# Reading a nanobody's interface with thioredoxin

The target is a thioredoxin from Roseiconus lacunae, possibly a single domain of that protein.

Target sequence: MKEIGESDFQSVVLDSEGVVLVDFWATWCGPCQRQGPVIDELSTEMGKQFVFAKVDIDQHPNLAYEYGIEALPTLMVFKGGKAVEQLVGMHDADQLRKSLESAAAE

Starting nanobody: QVKLEESGGGSVQTGGSLRLTCAASGRTDGLGPMGWFRQAPGKEREFVSGIDWDGDPTGYADSVKGRFTISRDNAKNTVDLQMNSLKPEDTAIYYCAAVIIRRGENAIRFTFYWGQGTQVTVSS

Modelled complex:
Amino acid sequence: MKEIGESDFQSVVLDSEGVVLVDFWATWCGPCQRQGPVIDELSTEMGKQFVFAKVDIDQHPNLAYEYGIEALPTLMVFKGGKAVEQLVGMHDADQLRKSLESAAAE
Amino acid sequence: QVKLEESGGGSVQTGGSLRLTCAASGRTDGLGPMGWFRQAPGKEREFVSGIDWDGDPTGYADSVKGRFTISRDNAKNTVDLQMNSLKPEDTAIYYCAAVIIRRGENAIRFTFYWGQGTQVTVSS
Repeated sequence: MKEIGESDFQSVVLDSEGVVLVDFWATWCGPCQRQGPVIDELSTEMGKQFVFAKVDIDQHPNLAYEYGIEALPTLMVFKGGKAVEQLVGMHDADQLRKSLESAAAE
Repeated sequence: QVKLEESGGGSVQTGGSLRLTCAASGRTDGLGPMGWFRQAPGKEREFVSGIDWDGDPTGYADSVKGRFTISRDNAKNTVDLQMNSLKPEDTAIYYCAAVIIRRGENAIRFTFYWGQGTQVTVSS
């Protein structure tokens, strides 16, 4: 899973024509530590179709503010540079797969 | 509400040193990581350094690695930034930041708080 911030969020997420999953996380967030491995495994399964990235909100609070991130983990699905879904809290692989496939189909 | 107050800013020549201090007061329940950001004229606010509750630095911006050191004193609720080998490029307003954490099982809620900033000016 690619680690991104303010300097590359535009090119990786907003300039992408496809579907991007962004994991907003922090080191002090226990649920985030359990969520990360789920997404890493999903990225191995689906990485040819979808882009997977993570943002450390301690280092990039402006991104958290911009997207209204008030709880962690928060997973955001982008399609063609627009946020199309926001998932607050931990989600399992089946839930994330459905969200990604739904974003791709619309 | 937590209140953050910075001190230690000022003017120095290239190669000089400054030590910034940020004190957290008020309602500090749930106080987690603290850190420093800076904003130079005409630029966006950028991360400088952060430190977790245990006193372990969470990171340094590449431009300050080896020159700046962050430290924390939980008995005083302060975070310090020792800035050595200062360059004109370090000129900025430095903001203290803190995260207040509300614990949860599936999701952890949090809020950022900011100080008013302190000016650091490095002349050539």

Each chain is numbered sequentially, with no antibody numbering scheme. All structures and outcomes here are computed: a predicted model of the interface decides each ranking, and no binding is measured.

The starting binder relies mostly on its CDR3 loop. Its V99, I101, I108 and F110, along with P33 of CDR1, gather around target W28. The backbones of binder N106, I108 and F110 hydrogen-bond to those of target M90, L72 and E70, respectively. Binder F112 and the framework residues F37, F47 and W114 cover the target's surface between I57 and Y65.

Each step alters the parent sequence, the best design so far, and replaces it only by ranking better.

## 1. What does F110R do?

Binder F110, in CDR3, lies among target W28, I57 and I69 through L72, and bonds to the backbone of E70. With arginine there, the design ranks far worse. The model can no longer place the binder reliably, probably because this largely nonpolar site suits a flat ring and offers little to a buried charge.

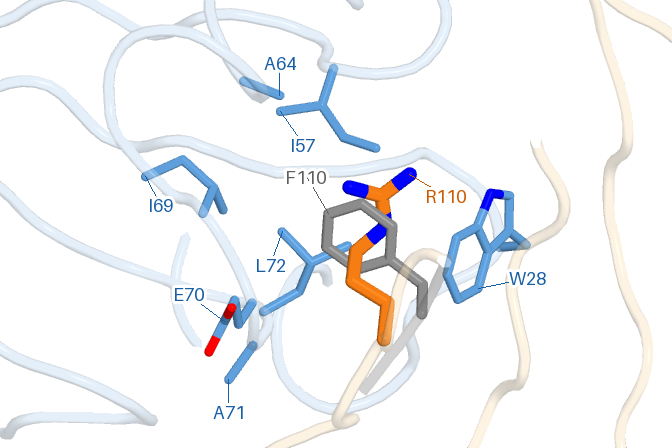
F110R, with the old side chain in gray, the new one in orange, and target residues including W28, I57, I69 and L72 in blue. These views use one predicted model apiece and draw its polar contacts as dashes; a bond that most other predictions lack is treated as absent in the text.

## 2. How does F112R fare?

Binder F112, also in CDR3, rests against target I57, P61 and Y65. The change ranks better and enters the parent sequence. R112 still meets P61, and adds a salt bridge to target D58 and a hydrogen bond to the backbone of I57. These polar pairings appear to outweigh the loss of the ring and of the hydrogen bond between binder W114 and target Y65.

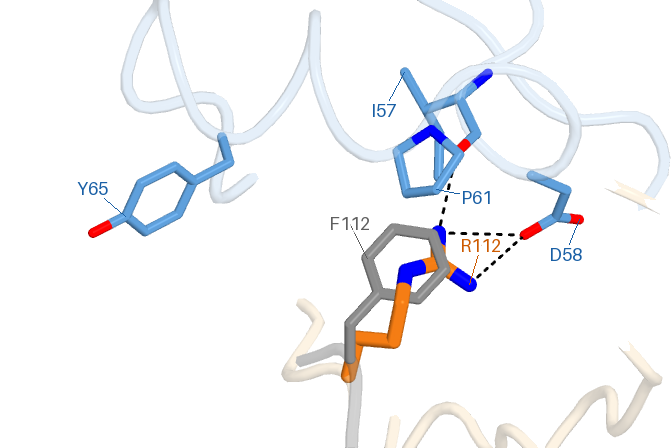
F112R beside target I57, D58, P61 and Y65.

## 3. What comes of I101R+I108V?

In CDR3, I101 leans on target W28, while I108 now touches target C29 and P31 and bonds to the L72 backbone. The pair ranks worse. R101 gives up nonpolar contact with W28 for a hydrogen bond to its backbone, V108 keeps the old contacts and adds W28, and binder E105 regains a backbone bond to target R34. Poorer cover of the tryptophan may be the cost, though this step cannot separate the changes.

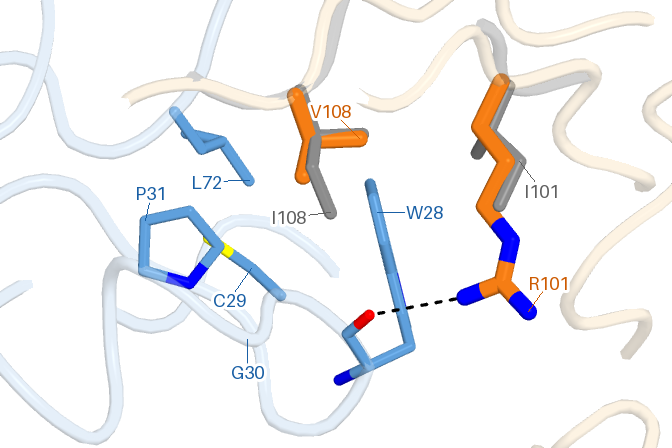
I101R+I108V near target W28, C29, P31 and L72.

## 4. How does I108M+R109K compare?

Binder I108 sits by target C29 and P31, and its neighbor R109 forms a salt bridge with target E70. This design ranks worse than the parent sequence. M108 preserves its contacts and reaches W28, but K109 only grazes E70 and A71. Lysine keeps the charge yet loses the bridge with nothing in exchange, which may contribute.

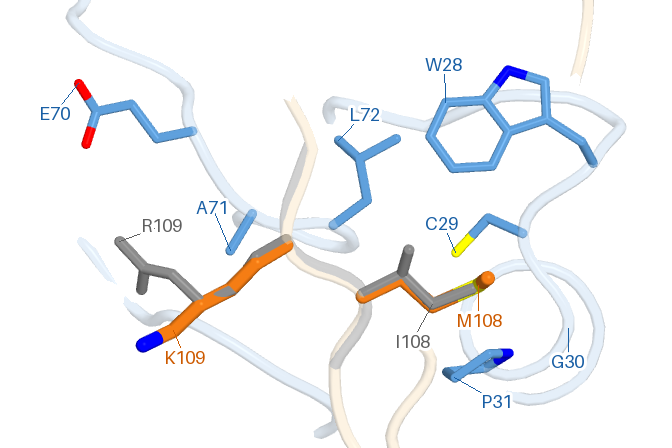
I108M+R109K with target W28, P31, E70 and A71.

## 5. What happens with I101F+I108L?

These binder isoleucines lie against target W28 (I101) and target C29 and P31 (I108). A far worse ranking follows. F101 still meets W28, L108 touches W28 and C29 but leaves P31, and binder F110 loses target I69. Together the new shapes may nudge the loop out of its seat.

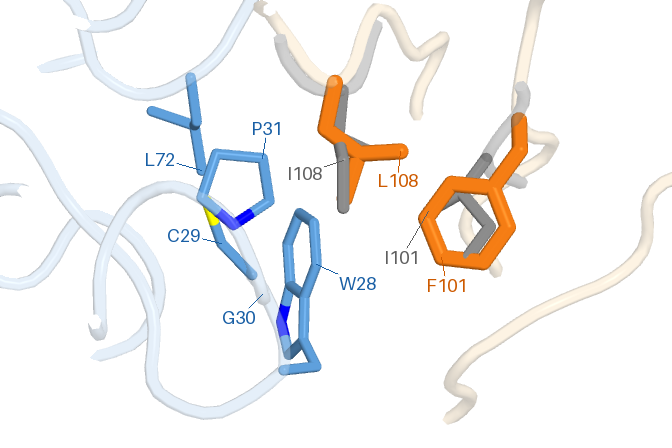
I101F+I108L around target W28, C29 and P31.

## 6. What is the effect of T58G?

Binder T58, in CDR2, only brushes target T27. The design ranks worse with glycine, which brushes T27 too. The contacts don't explain this, although glycine could loosen the binder's own backbone.

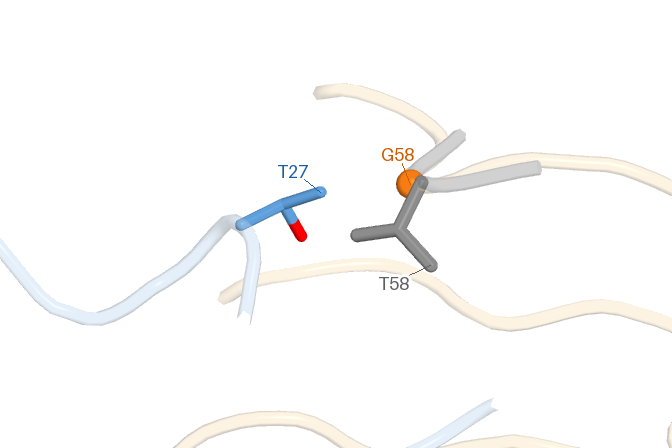
T58G next to target T27.

## 7. Where does N106D land?

Binder N106, in CDR3, lies against target G89 and M90, pairs backbones with M90, and makes a further hydrogen bond to M90's backbone. The change ranks worse. D106 loses those bonds and only skims the nearby surface, while binder I108 slips off target C29. Aspartate is nearly the same shape, so its charge or its lack of a side-chain hydrogen donor is the likely trouble.

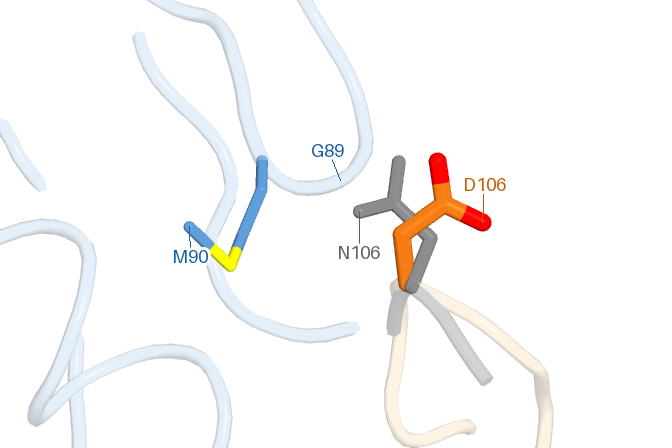
N106D beside target G89 and M90.

## 8. What does I108V do alone?

Binder I108 touches target C29 and P31 and bonds to the L72 backbone. The ranking is about the same, so the parent sequence stays. V108 retains all of this and also meets W28. Since valine is tolerated, I101R becomes the likelier cause of the drop in step 3.

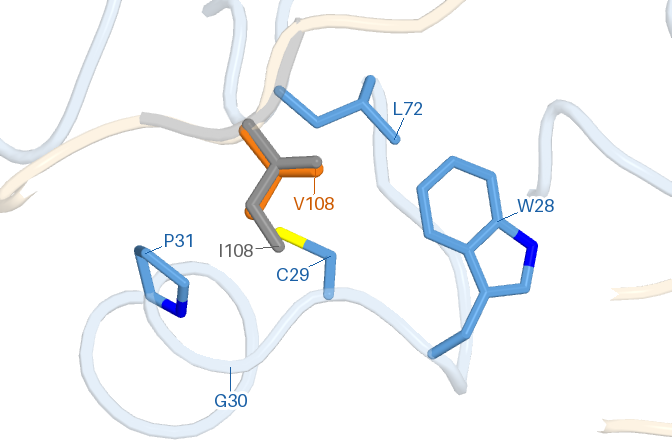
I108V with target W28, C29, P31 and L72.

## 9. And I108L alone?

Leucine replaces the same binder isoleucine, next to target C29 and P31. It ranks roughly level with the parent sequence and is not kept. L108 holds both contacts and the L72 backbone bond, and adds W28. The decline in step 5 therefore points to I101F, alone or in combination with leucine.

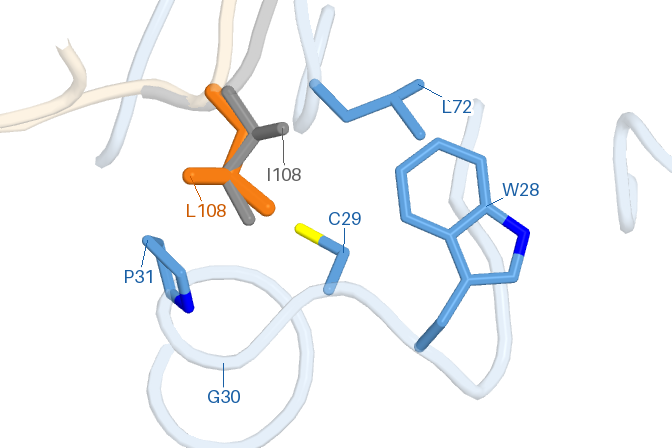
I108L with target W28, C29, P31 and L72.

## 10. How does D52K+R109Y fare?

Binder D52, in CDR2, has no lasting contact with the target, and R109 pairs with target E70. Together the changes rank worse. K52 reaches target W28, and Y109 trades the salt bridge for contact with target A71. Either that trade or the charge reversal near W28 could be responsible.

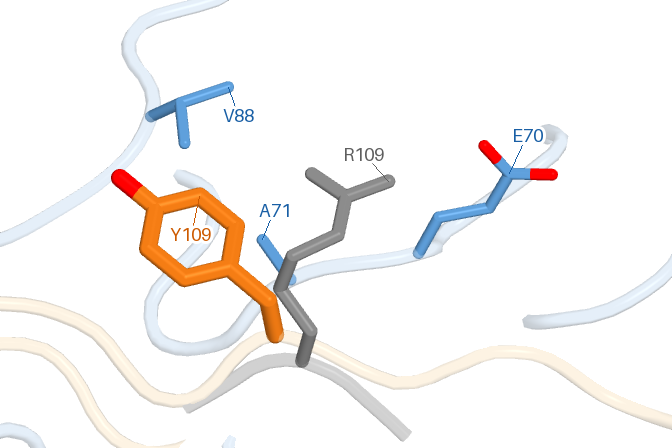
R109Y near target E70, A71 and V88.

## 11. What comes of T58S+V99L?

Binder T58 lightly touches target T27, and V99, in CDR3, sits against target W28. These modest substitutions rank far worse. S58 now grazes target Q59, and L99 remains on W28. The contacts hardly account for so large a drop. Leucine may crowd the tryptophan, but step 6 shows that binder position 58 is sensitive too.

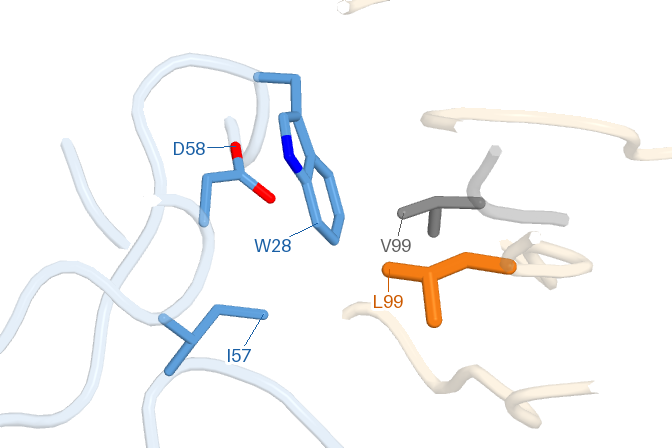
V99L beside target W28, I57 and D58.

## 12. What happens with A107S+R112H?

In CDR3, A107 skims target P31, L72 and G89, while R112 engages target I57, D58 and P61. The result ranks far worse. S107 just brushes target A71. H112 touches I57 and P61 and hydrogen-bonds to D58, but the salt bridge and the bond to the I57 backbone are gone. A shorter, mostly neutral histidine plausibly pairs less well with D58, though serine may share the blame.

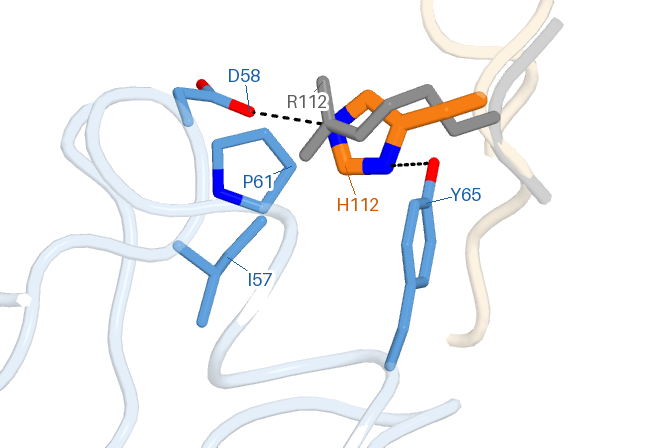
R112H with target I57, D58, P61 and Y65.

## 13. What does P33I do?

Binder P33, in CDR1, rests on target W28. Isoleucine ranks far worse. It makes only glancing contact with target W28 and D58, and binder V99 loses W28 as well. The framework shifts, with binder F37 moving from target P61 to Y65, R45 reaching Y65, and F47 moving from target Q59 to P61. The compact proline seems to help set how the whole binder sits.

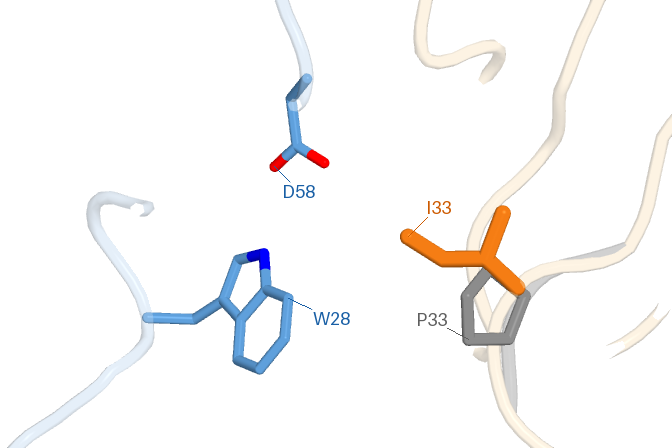
P33I near target W28 and D58, with the old binder overlaid on the new pose.

## 14. How does I108E compare?

This change puts a charge where binder I108 meets target C29 and P31. The ranking is essentially unchanged, and isoleucine stays. E108 loses C29 but keeps P31 and the L72 backbone bond, and binder E105 gains a backbone bond to target R34. Every variant here retains the L72 bond, suggesting that the backbone matters more than the side chain.

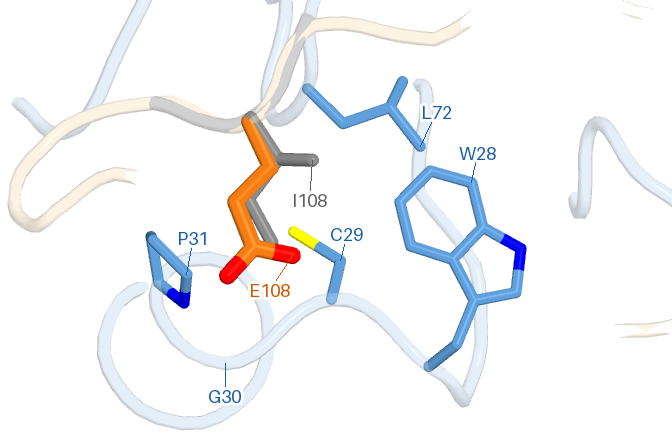
I108E by target C29, P31 and L72.

## 15. Where does N106H+R112Q land?

Binder N106 lies against target G89 and hydrogen-bonds to M90, and R112 forms the salt bridge to target D58. This combination ranks far worse. H106 keeps the backbone pairing and contact with M90, but loses G89 and the extra hydrogen bond. Neutral Q112 merely skims target I57 and P61. Both sites give up polar contacts, so both may contribute.

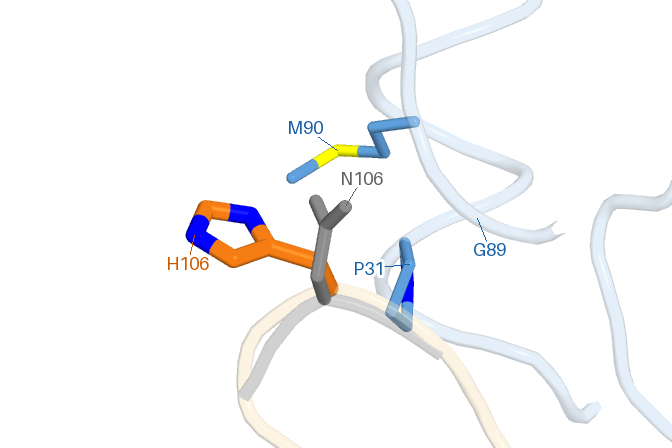
N106H near target P31, G89 and M90.

## 16. What about N106Y+R112Q?

The same binder residues change, N106 by target G89 and M90 and R112 by target D58. Again the ranking is far worse. Y106 holds M90 much as histidine does, Q112 only grazes target P61, and binder E105 gains its backbone bond to target R34. The lost D58 bridge is a common thread with steps 12 and 15, though none of them changes R112 alone.

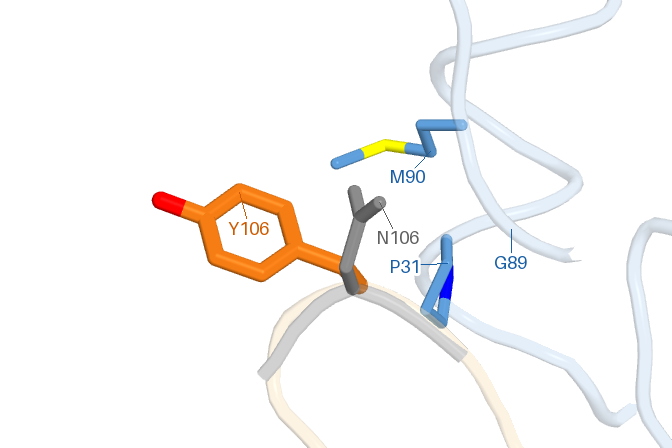
N106Y near target P31, G89 and M90.

## 17. What is the effect of V99T+R109W?

Binder V99 touches target W28, and R109 is paired with target E70. The design ranks better and becomes the parent sequence. T99, close to valine in shape, stays on W28, while W109 gives up the salt bridge and lies against target A71. The bridge is evidently dispensable in this combination. The broad ring may compensate, but tyrosine also reaches A71 in step 10, whose design ranks worse, and neither change here is tested alone.

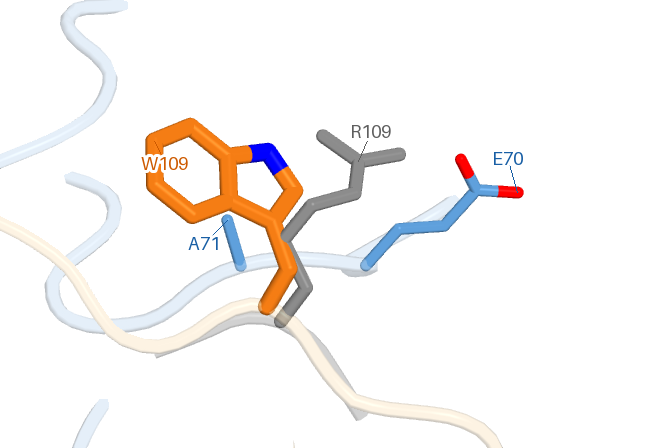
R109W beside target E70 and A71.

## 18. How does I101F+A107F fare?

Binder I101 lies on target W28, and A107 sits lightly by target P31, L72 and G89. With both as phenylalanine, the design ranks far worse. F101 still touches W28, and F107 finds no firm contact despite its size. As in step 5, a ring at 101 may fit poorly, though the added bulk at 107 could also hurt.

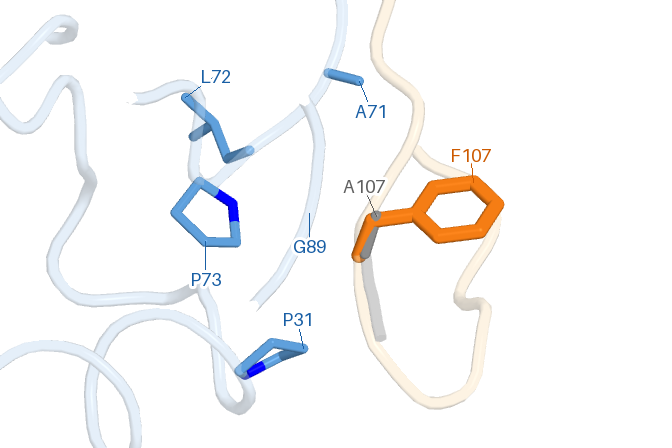
A107F among target P31, A71, L72, P73 and G89.

## 19. What does T99W do?

Binder T99 sits against target W28. Tryptophan in its place ranks far worse. W99 leaves W28 and only brushes target D58, which loses both its contact with binder F37 and its salt bridge with binder R112. The large ring probably does not fit and disturbs the neighboring contacts, in line with the possible crowding by leucine in step 11.

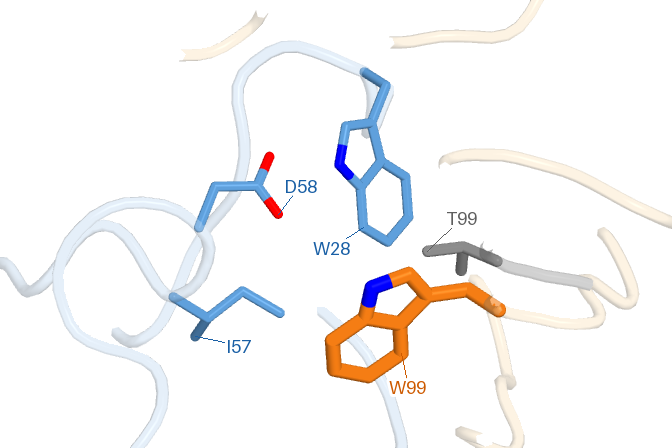
T99W near target W28, I57 and D58.

## Which design ranks best overall?

The design from step 17, carrying V99T+R109W+F112R, ranks far better than the start, and its interface is predicted with confidence.

Final nanobody: QVKLEESGGGSVQTGGSLRLTCAASGRTDGLGPMGWFRQAPGKEREFVSGIDWDGDPTGYADSVKGRFTISRDNAKNTVDLQMNSLKPEDTAIYYCAATIIRRGENAIWFTRYWGQGTQVTVSS

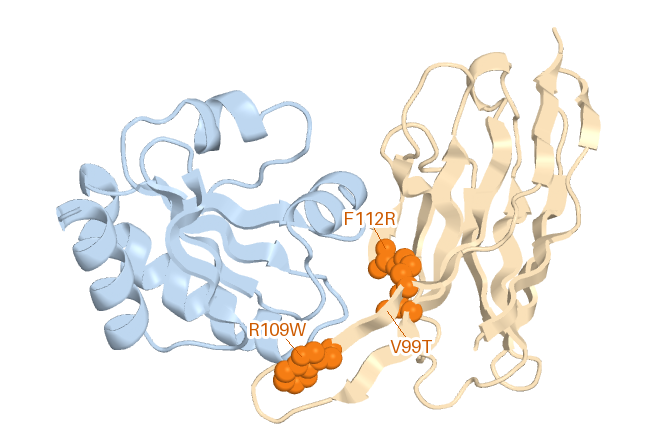
The final complex, with the target in pale blue, the binder in pale orange, and side chains that differ from the start as orange spheres.

## What does this target want from a binder?

The predictions favor a close, largely nonpolar fit around target W28: proline at binder position 33, a small branched residue at 99, and isoleucine at 101. They also favor phenylalanine at 110, set among target W28, I57 and I69 through L72. Arginine at 112 supplies a charged partner for target D58, with framework F37 and F47 alongside.

CDR3 is modelled as fastened by backbone bonds from 106, 108 and 110 to target M90, L72 and E70. Asparagine is preferred at 106, whereas 108 accepts valine, leucine or even glutamate. Tryptophan at 109 lies against target A71, but is supported only together with T99.

The single changes argue against arginine at 110, aspartate at 106, isoleucine at 33, glycine at 58 and a bulky ring at 99. The paired changes suggest, less firmly, avoiding arginine or phenylalanine at 101 and any replacement of R112 that gives up the salt bridge to target D58.